Designing a minibinder against a HigA2-like helix-turn-helix protein

This site asks a binder to cover aromatic and aliphatic side chains while also accommodating the lysines, arginines and exposed backbone groups beside them. Burying grease is generally favorable, but a polar group taken out of water needs a new partner. The target was a HigA2-like helix-turn-helix domain-containing protein from Pseudomonadota. Every structure and binding verdict here came from prediction, not measurement.

Target sequence: MSVEHITPAGGNIFADLGFAPEEAANLLVRAQLMRELSSILKTRFSTQEEAATALDVSQARISDLYRGKIGRFTVDMLINLLSRVGRSVEVHIKAAA

Starting binder, 87 residues: SDEFLEILRELVEEILDSSRESKEDVADLYQLGVLYGGNEKAIEIGARVAKAVREVLKKKSPDEPLSEEEAEKIRALMKKIIEEGEQ

Folding the sequences together gives this model.
């Protein structure tokens, strides 16, 4: 999974929304992880209840994920949840512009 | 997709009803587009709606509820953005 696939040539949209550069960079990664997790869960499970049971989280947590509630997730949490569905996260560090 | 647009409208209405400004709530609109980003139009629509909502909310007093005029401005901008993105 690569962050480049959702970052258009226009830069970091979260910076455009007024987030500080450090937070905008974190949100960009978080957005990617949430997208991947949401895609996997929607492919594997017919209902949010089934996804919640499989991940051992509340259904409200799955609803937040599917509704894009980015402030309710952390990178740490998302890495853990991805691991529970059989996905490891590989990190590549690039120089900032 | 119809699901993306349905949720997008729901999220905008939640922001309008809360009368609270939060960068995180506006970021949710962009993230929704990312979640449906198999359709490149969804990413663009989410980003444009998020920016429009932020611009309107940024100009209002934080102590005042959102006016009917401000709410209708946001709804009109969202409708225009959606129509343009579907073309």
């Amino acid at each position: 999974m690569s962050v480049e696939h959702i970052t258009p040539a226009g830069g970091n949209i979260f910076a455009d929304l007024g987030f500080a550069p450090e937070e905008a960079a974190n949100l960009l990664v978080r957005a990617q992880l949430m997208r991947e997790l949401s895609s996997i869960l929607k492919t594997r499970f017919s209902t949010q209840e089934e996804a919640a049971t499989a991940l051992d989280v509340s259904q409200a947590r799955i609803s937040d994920l599917y509704r894009g509630k980015i402030g309710r997730f952390t990178v740490d949490m998302l890495i853990n949840l991805l691991s529970r569905v059989g996905r490891s996260v590989e990190v590549h560090i690039k120089a900032a512009a | 997709s119809d699901e993306f647009l349905e949720i997008l409208r729901e999220l905008v209405e939640e922001i309008l009803d809360s009368s609270r400004e939060s960068k995180e709530d506006v970021a949710d609109l962009y993230q929704l587009g990312v979640l449906y980003g198999g359709n490149e139009k969804a990413i663009e629509i989410g980003a444009r709606v998020a920016k429009a909502v932020r611009e309107v909310l940024k100009k209002k007093s934080p102590d005042e509820p959102l006016s009917e005029e401000e709410a209708e401005k946001i709804r009109a901008l969202m409708k225009k953005i959606i129509e343009e993105g579907e073309q």

The binder's helix 2 ran across the site, with helix 1 near target K42, R67 and K69 and helix 3 near target I13, D16 and L17. Each trial made one swap in the template, meaning the best design so far, and was compared with it. A swap was carried forward only where stated.

Trial 1 was A27P, in helix 2, where the alanine rested against target F14 and F19. Predicted binding was far weaker. The variant could not be placed reliably on the target, plausibly because proline lacks the amide hydrogen a helix needs.

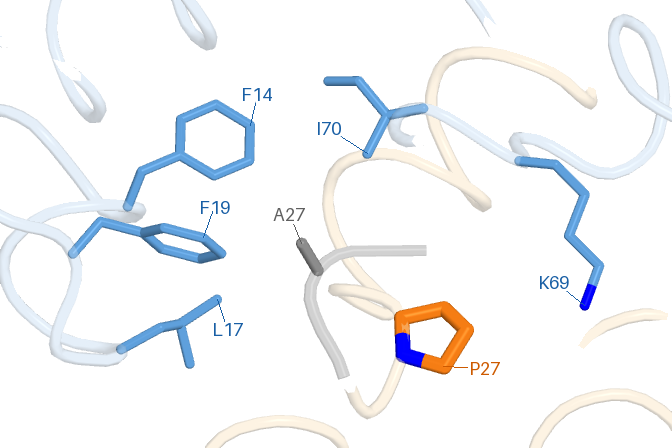
A27P laid onto the template's pose near target F14, F19 and I70, with the old side chain gray, the new one orange and target residues blue. In every panel, a dashed line is a polar contact in that particular model; the description keeps to bonds found in a majority of the models.

Trial 2, E3D, shortened a helix 1 glutamate that formed a salt bridge with target K42. It scored about level with the template. The aspartate had no consistent partner, so that bridge was probably dispensable.

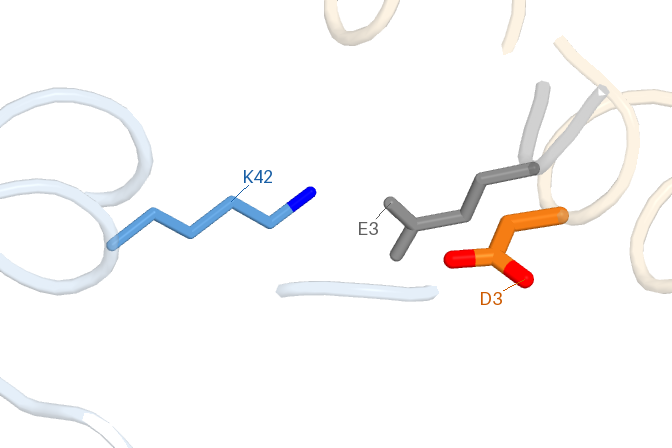
E3D with target K42.

In trial 3, Y36D replaced a helix 2 tyrosine hydrogen-bonded to target K42. The calculation strongly disfavored it. Aspartate made no lasting contact despite the nearby lysine, and binder Q31 and L35 lost their packing against target I70 and M34, respectively. The ring's reach and bulk may have helped seat this end of the helix.

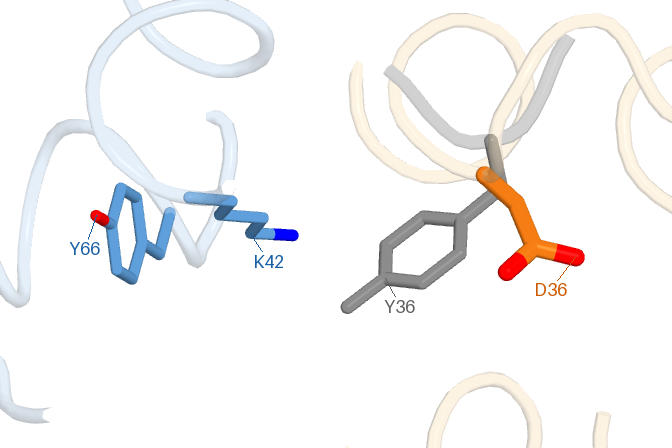
Y36D with target K42 and Y66.

Trial 4 tried L32M at a helix 2 leucine lying against target R67. It scored far below the template. No dependable complex emerged, so one can only guess that flexible methionine supported this spot less well than branched leucine.

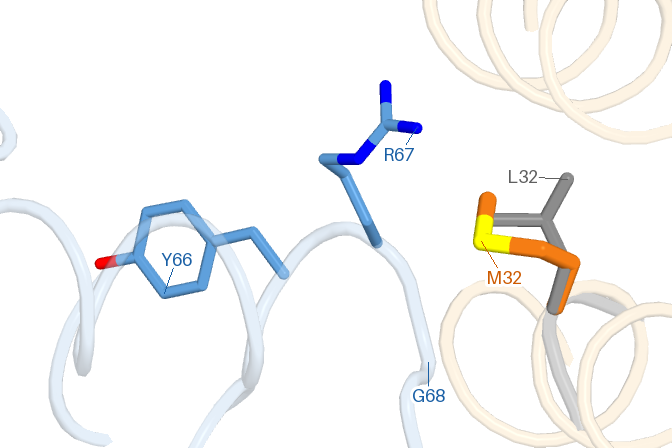
L32M beside target Y66, R67 and G68.

Trial 5 was K51L, in helix 3, where the lysine touched target I13 and paired with the charge of target D16. Predicted binding was stronger, and this became the template. Leucine gave up the salt bridge but packed against target I13, D16 and L17. Covering that largely nonpolar patch was probably worth more than an ion pair competing with water.

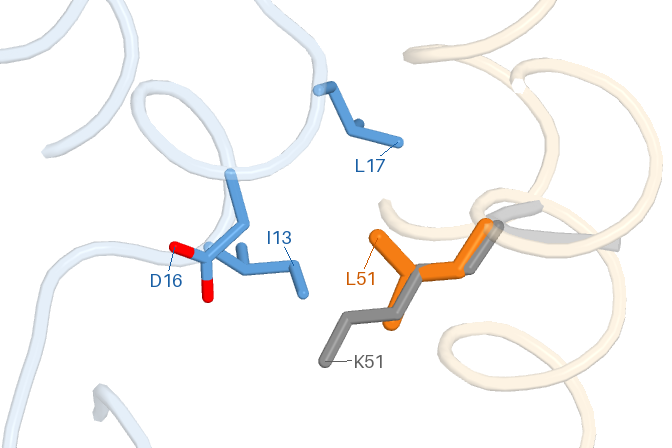
K51L with target I13, D16 and L17.

In trial 6, L11Y enlarged a helix 1 leucine that only grazed target R67 and K69. The swap was expected to hurt badly. The model found no convincing binding arrangement; perhaps the ring disturbed the binder's own helix packing.

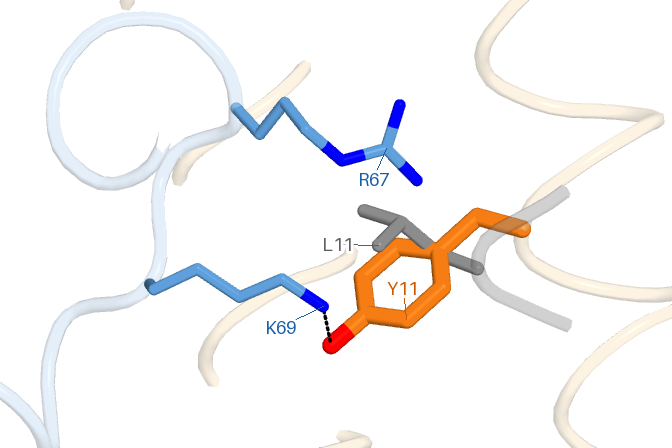
L11Y near target R67 and K69.

Trial 7, Y30I, replaced a helix 2 ring that sat against target I13 and F14. Predicted binding hardly changed. Isoleucine kept both partners and reached target L17, while contacts elsewhere came and went. A sizable hydrophobic side chain seemed sufficient, aromatic or not.

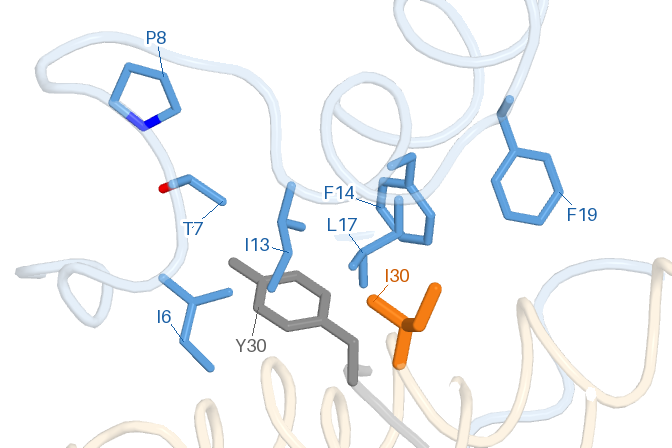
Y30I among target residues including I13, F14 and L17.

Trial 8 made A27I, at the binder alanine facing target F14 and F19. It was heavily disfavored by the calculation. There was no trustworthy pose to inspect, but isoleucine may have been too bulky for a space suited to a methyl group.

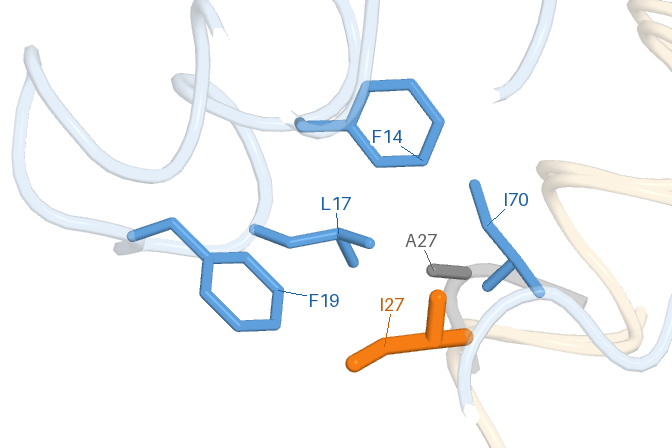
A27I with target F14, L17, F19 and I70.

Trial 9 was I7Y, at a helix 1 isoleucine leaning on target R67. It scored below the template. Tyrosine touched both Y66 and R67 of the target, but among other shifts, the salt bridges from binder E14 to target R67 and binder D28 to target K69 disappeared. Fitting the ring may have cost more than its added surface returned.

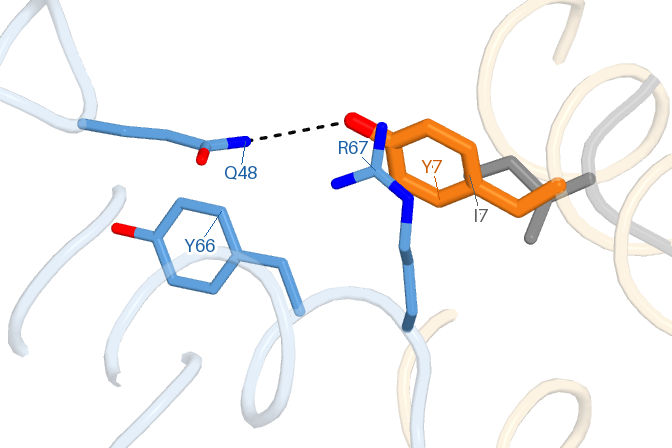
I7Y with target Q48, Y66 and R67.

In trial 10, L35T changed a helix 2 leucine packed against target R35 and Y66. The calculation favored it, making it the new template. Threonine nestled against target M34, R35 and S38 and hydrogen-bonded to the backbone of target L65 and Y66, while its own backbone bonded to target S38 and K42. Binder Y36 also gained a bond from its backbone to target K42 and packing against target Y66. The smaller, polar residue apparently let this end of the helix settle where it could satisfy the target's polar groups.

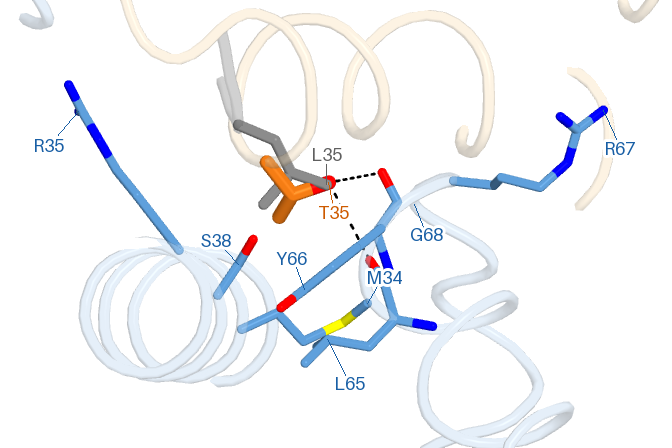
L35T among target residues including M34, S38, L65 and Y66.

Trial 11, V34E, put an acid in place of a helix 2 valine touching target R35. Predicted binding was weaker. Glutamate kept that contact and added a salt bridge to the arginine, so the contacts did not explain the drop. The cost of stripping water from a carboxylate is one possibility.

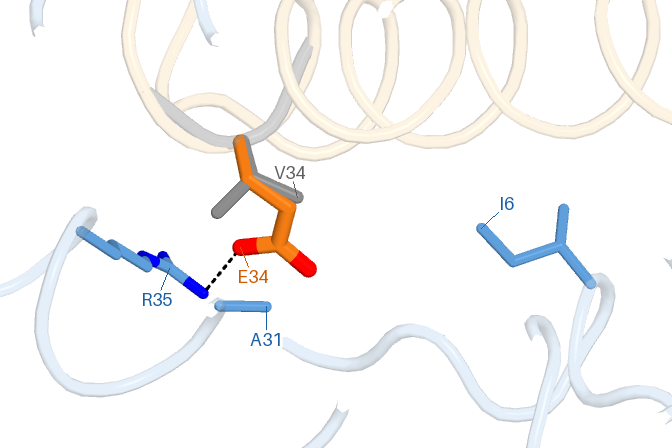
V34E with target I6, A31 and R35.

Trial 12 was S1M, at the binder's N-terminus, where serine had no regular contact with the target. The swap was expected to make little difference. Methionine likewise stayed clear of the target, presumably too distant to matter.

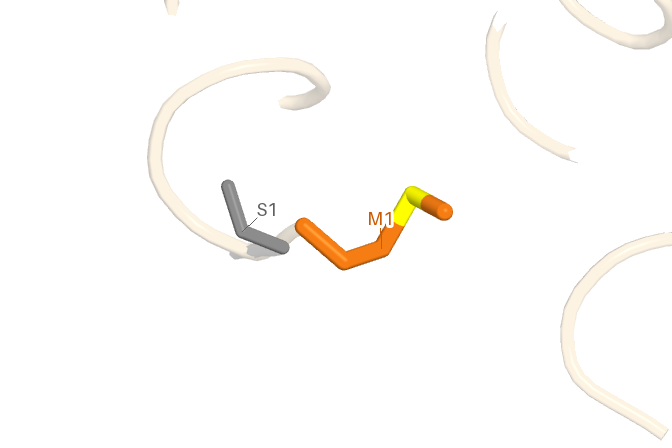
S1M, with no target residue close enough to draw.

In trial 13, Q31V replaced a helix 2 glutamine that hydrogen-bonded to the backbone of target A31 and lay against target A31, M34, G68 and I70. The variant scored above the template and took its place. Valine let go of target A31, kept the other neighbors and added target F14. A compact side chain probably fitted this mostly nonpolar hollow better than a long, flexible amide.

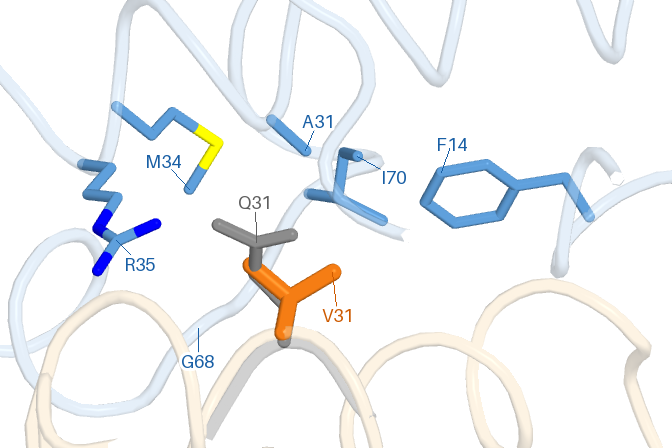
Q31V among target residues including F14, A31, M34 and I70.

Trial 14 made V31T, exchanging a methyl for a hydroxyl on the valine now touching target F14, M34, G68 and I70. The calculation had no real preference, and valine stayed. Threonine held all those contacts except F14. Since the two residues have nearly the same shape, fit may have mattered more here than strict hydrophobicity.

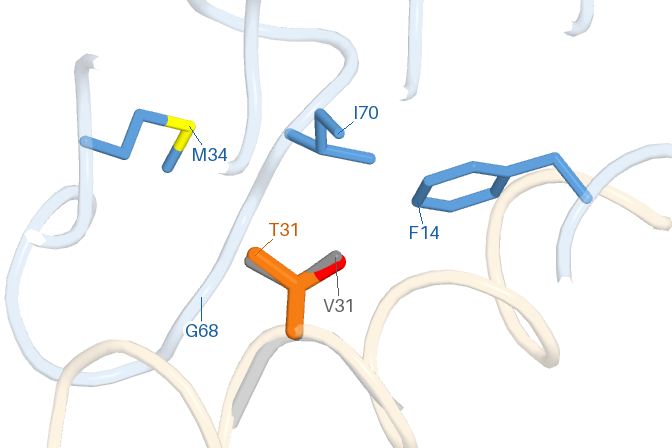
V31T with target F14, M34, G68 and I70.

Trial 15 was R54Y, in helix 3, where arginine lay along target L17 and hydrogen-bonded to its backbone. It scored roughly even with the template. Tyrosine lost the bond but covered target L17 and G18, which may have been a fair exchange.

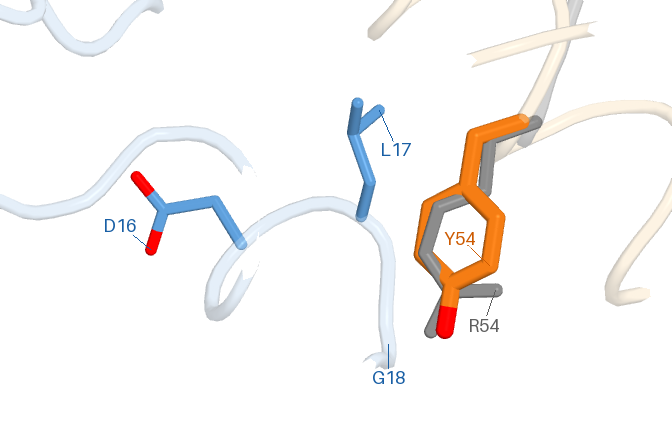
R54Y with target D16, L17 and G18.

In trial 16, A27L put leucine at the binder alanine next to target F14 and F19. Predicted binding fell sharply. Leucine reached F14, F19, L27 and I70 of the target, but binder D28 lost its hydrogen bond to the target I70 backbone, and binder K23 and A50 came away from target G18 and L17. The extra bulk likely wedged the surfaces apart, consistent with the isoleucine result.

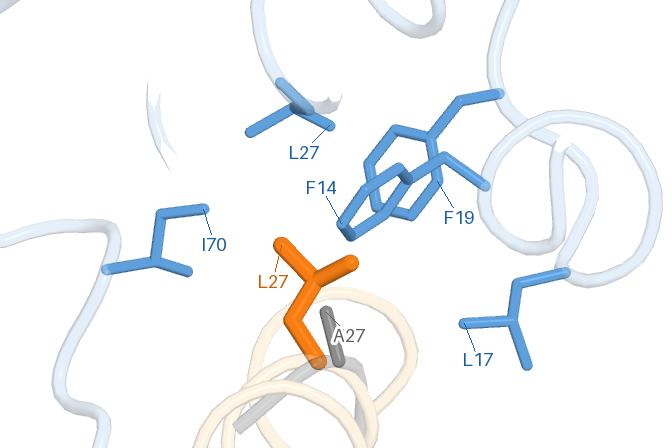
A27L with target F14, L17, F19, L27 and I70.

Trial 17, D28W, replaced a helix 2 aspartate that touched target G68 and K69, formed a salt bridge with that lysine and hydrogen-bonded to the target I70 backbone. The swap was expected to hurt. Tryptophan kept the packing and bonded to the target R67 backbone instead, but both it and binder E14 lacked the former salt bridges to target K69. New contacts from binder T35 and Y36 apparently could not make up for those polar losses.

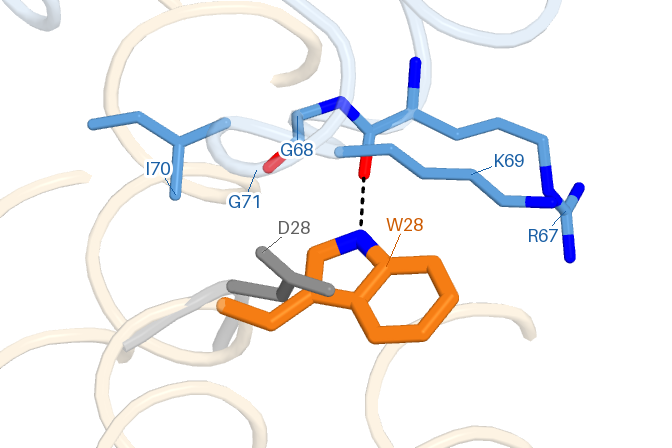
D28W beside the target stretch from R67 to G71.

The best design overall was the one from trial 13, carrying K51L, L35T and Q31V. It scored far above the starting binder, and its interface was modelled with confidence.

Final binder: SDEFLEILRELVEEILDSSRESKEDVADLYVLGVTYGGNEKAIEIGARVALAVREVLKKKSPDEPLSEEEAEKIRALMKKIIEEGEQ

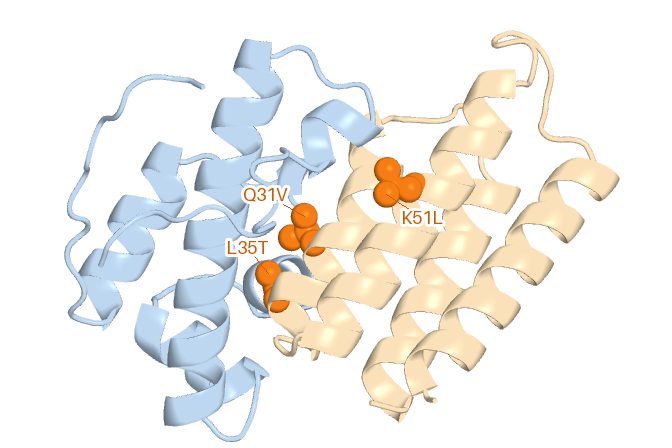
The final complex, with the target pale blue, the binder pale orange and the side chains changed from the start as orange spheres.

For this target, the predictions favored an interface carried by a closely fitted binder helix 2. That meant alanine at position 27 against target F14 and F19, aspartate at 28 for target K69 and the I70 backbone, compact valine or threonine at 31 near target M34 and I70, and threonine at 35 for the backbone of target L65 and Y66. Binder L32, V34 and Y36 were each preferred to the one alternative tried. On helix 3, leucine was favored at 51 over target I13 and L17, while binder positions 1, 3, 30 and 54 tolerated their swaps.

The calculation disfavored proline or extra bulk at binder position 27, large rings at 7, 11 and 28, and acids at 34 and 36, even with positive target residues nearby. Overall, it tended to favor snug side chains and satisfied backbone groups over added size or an extra salt bridge.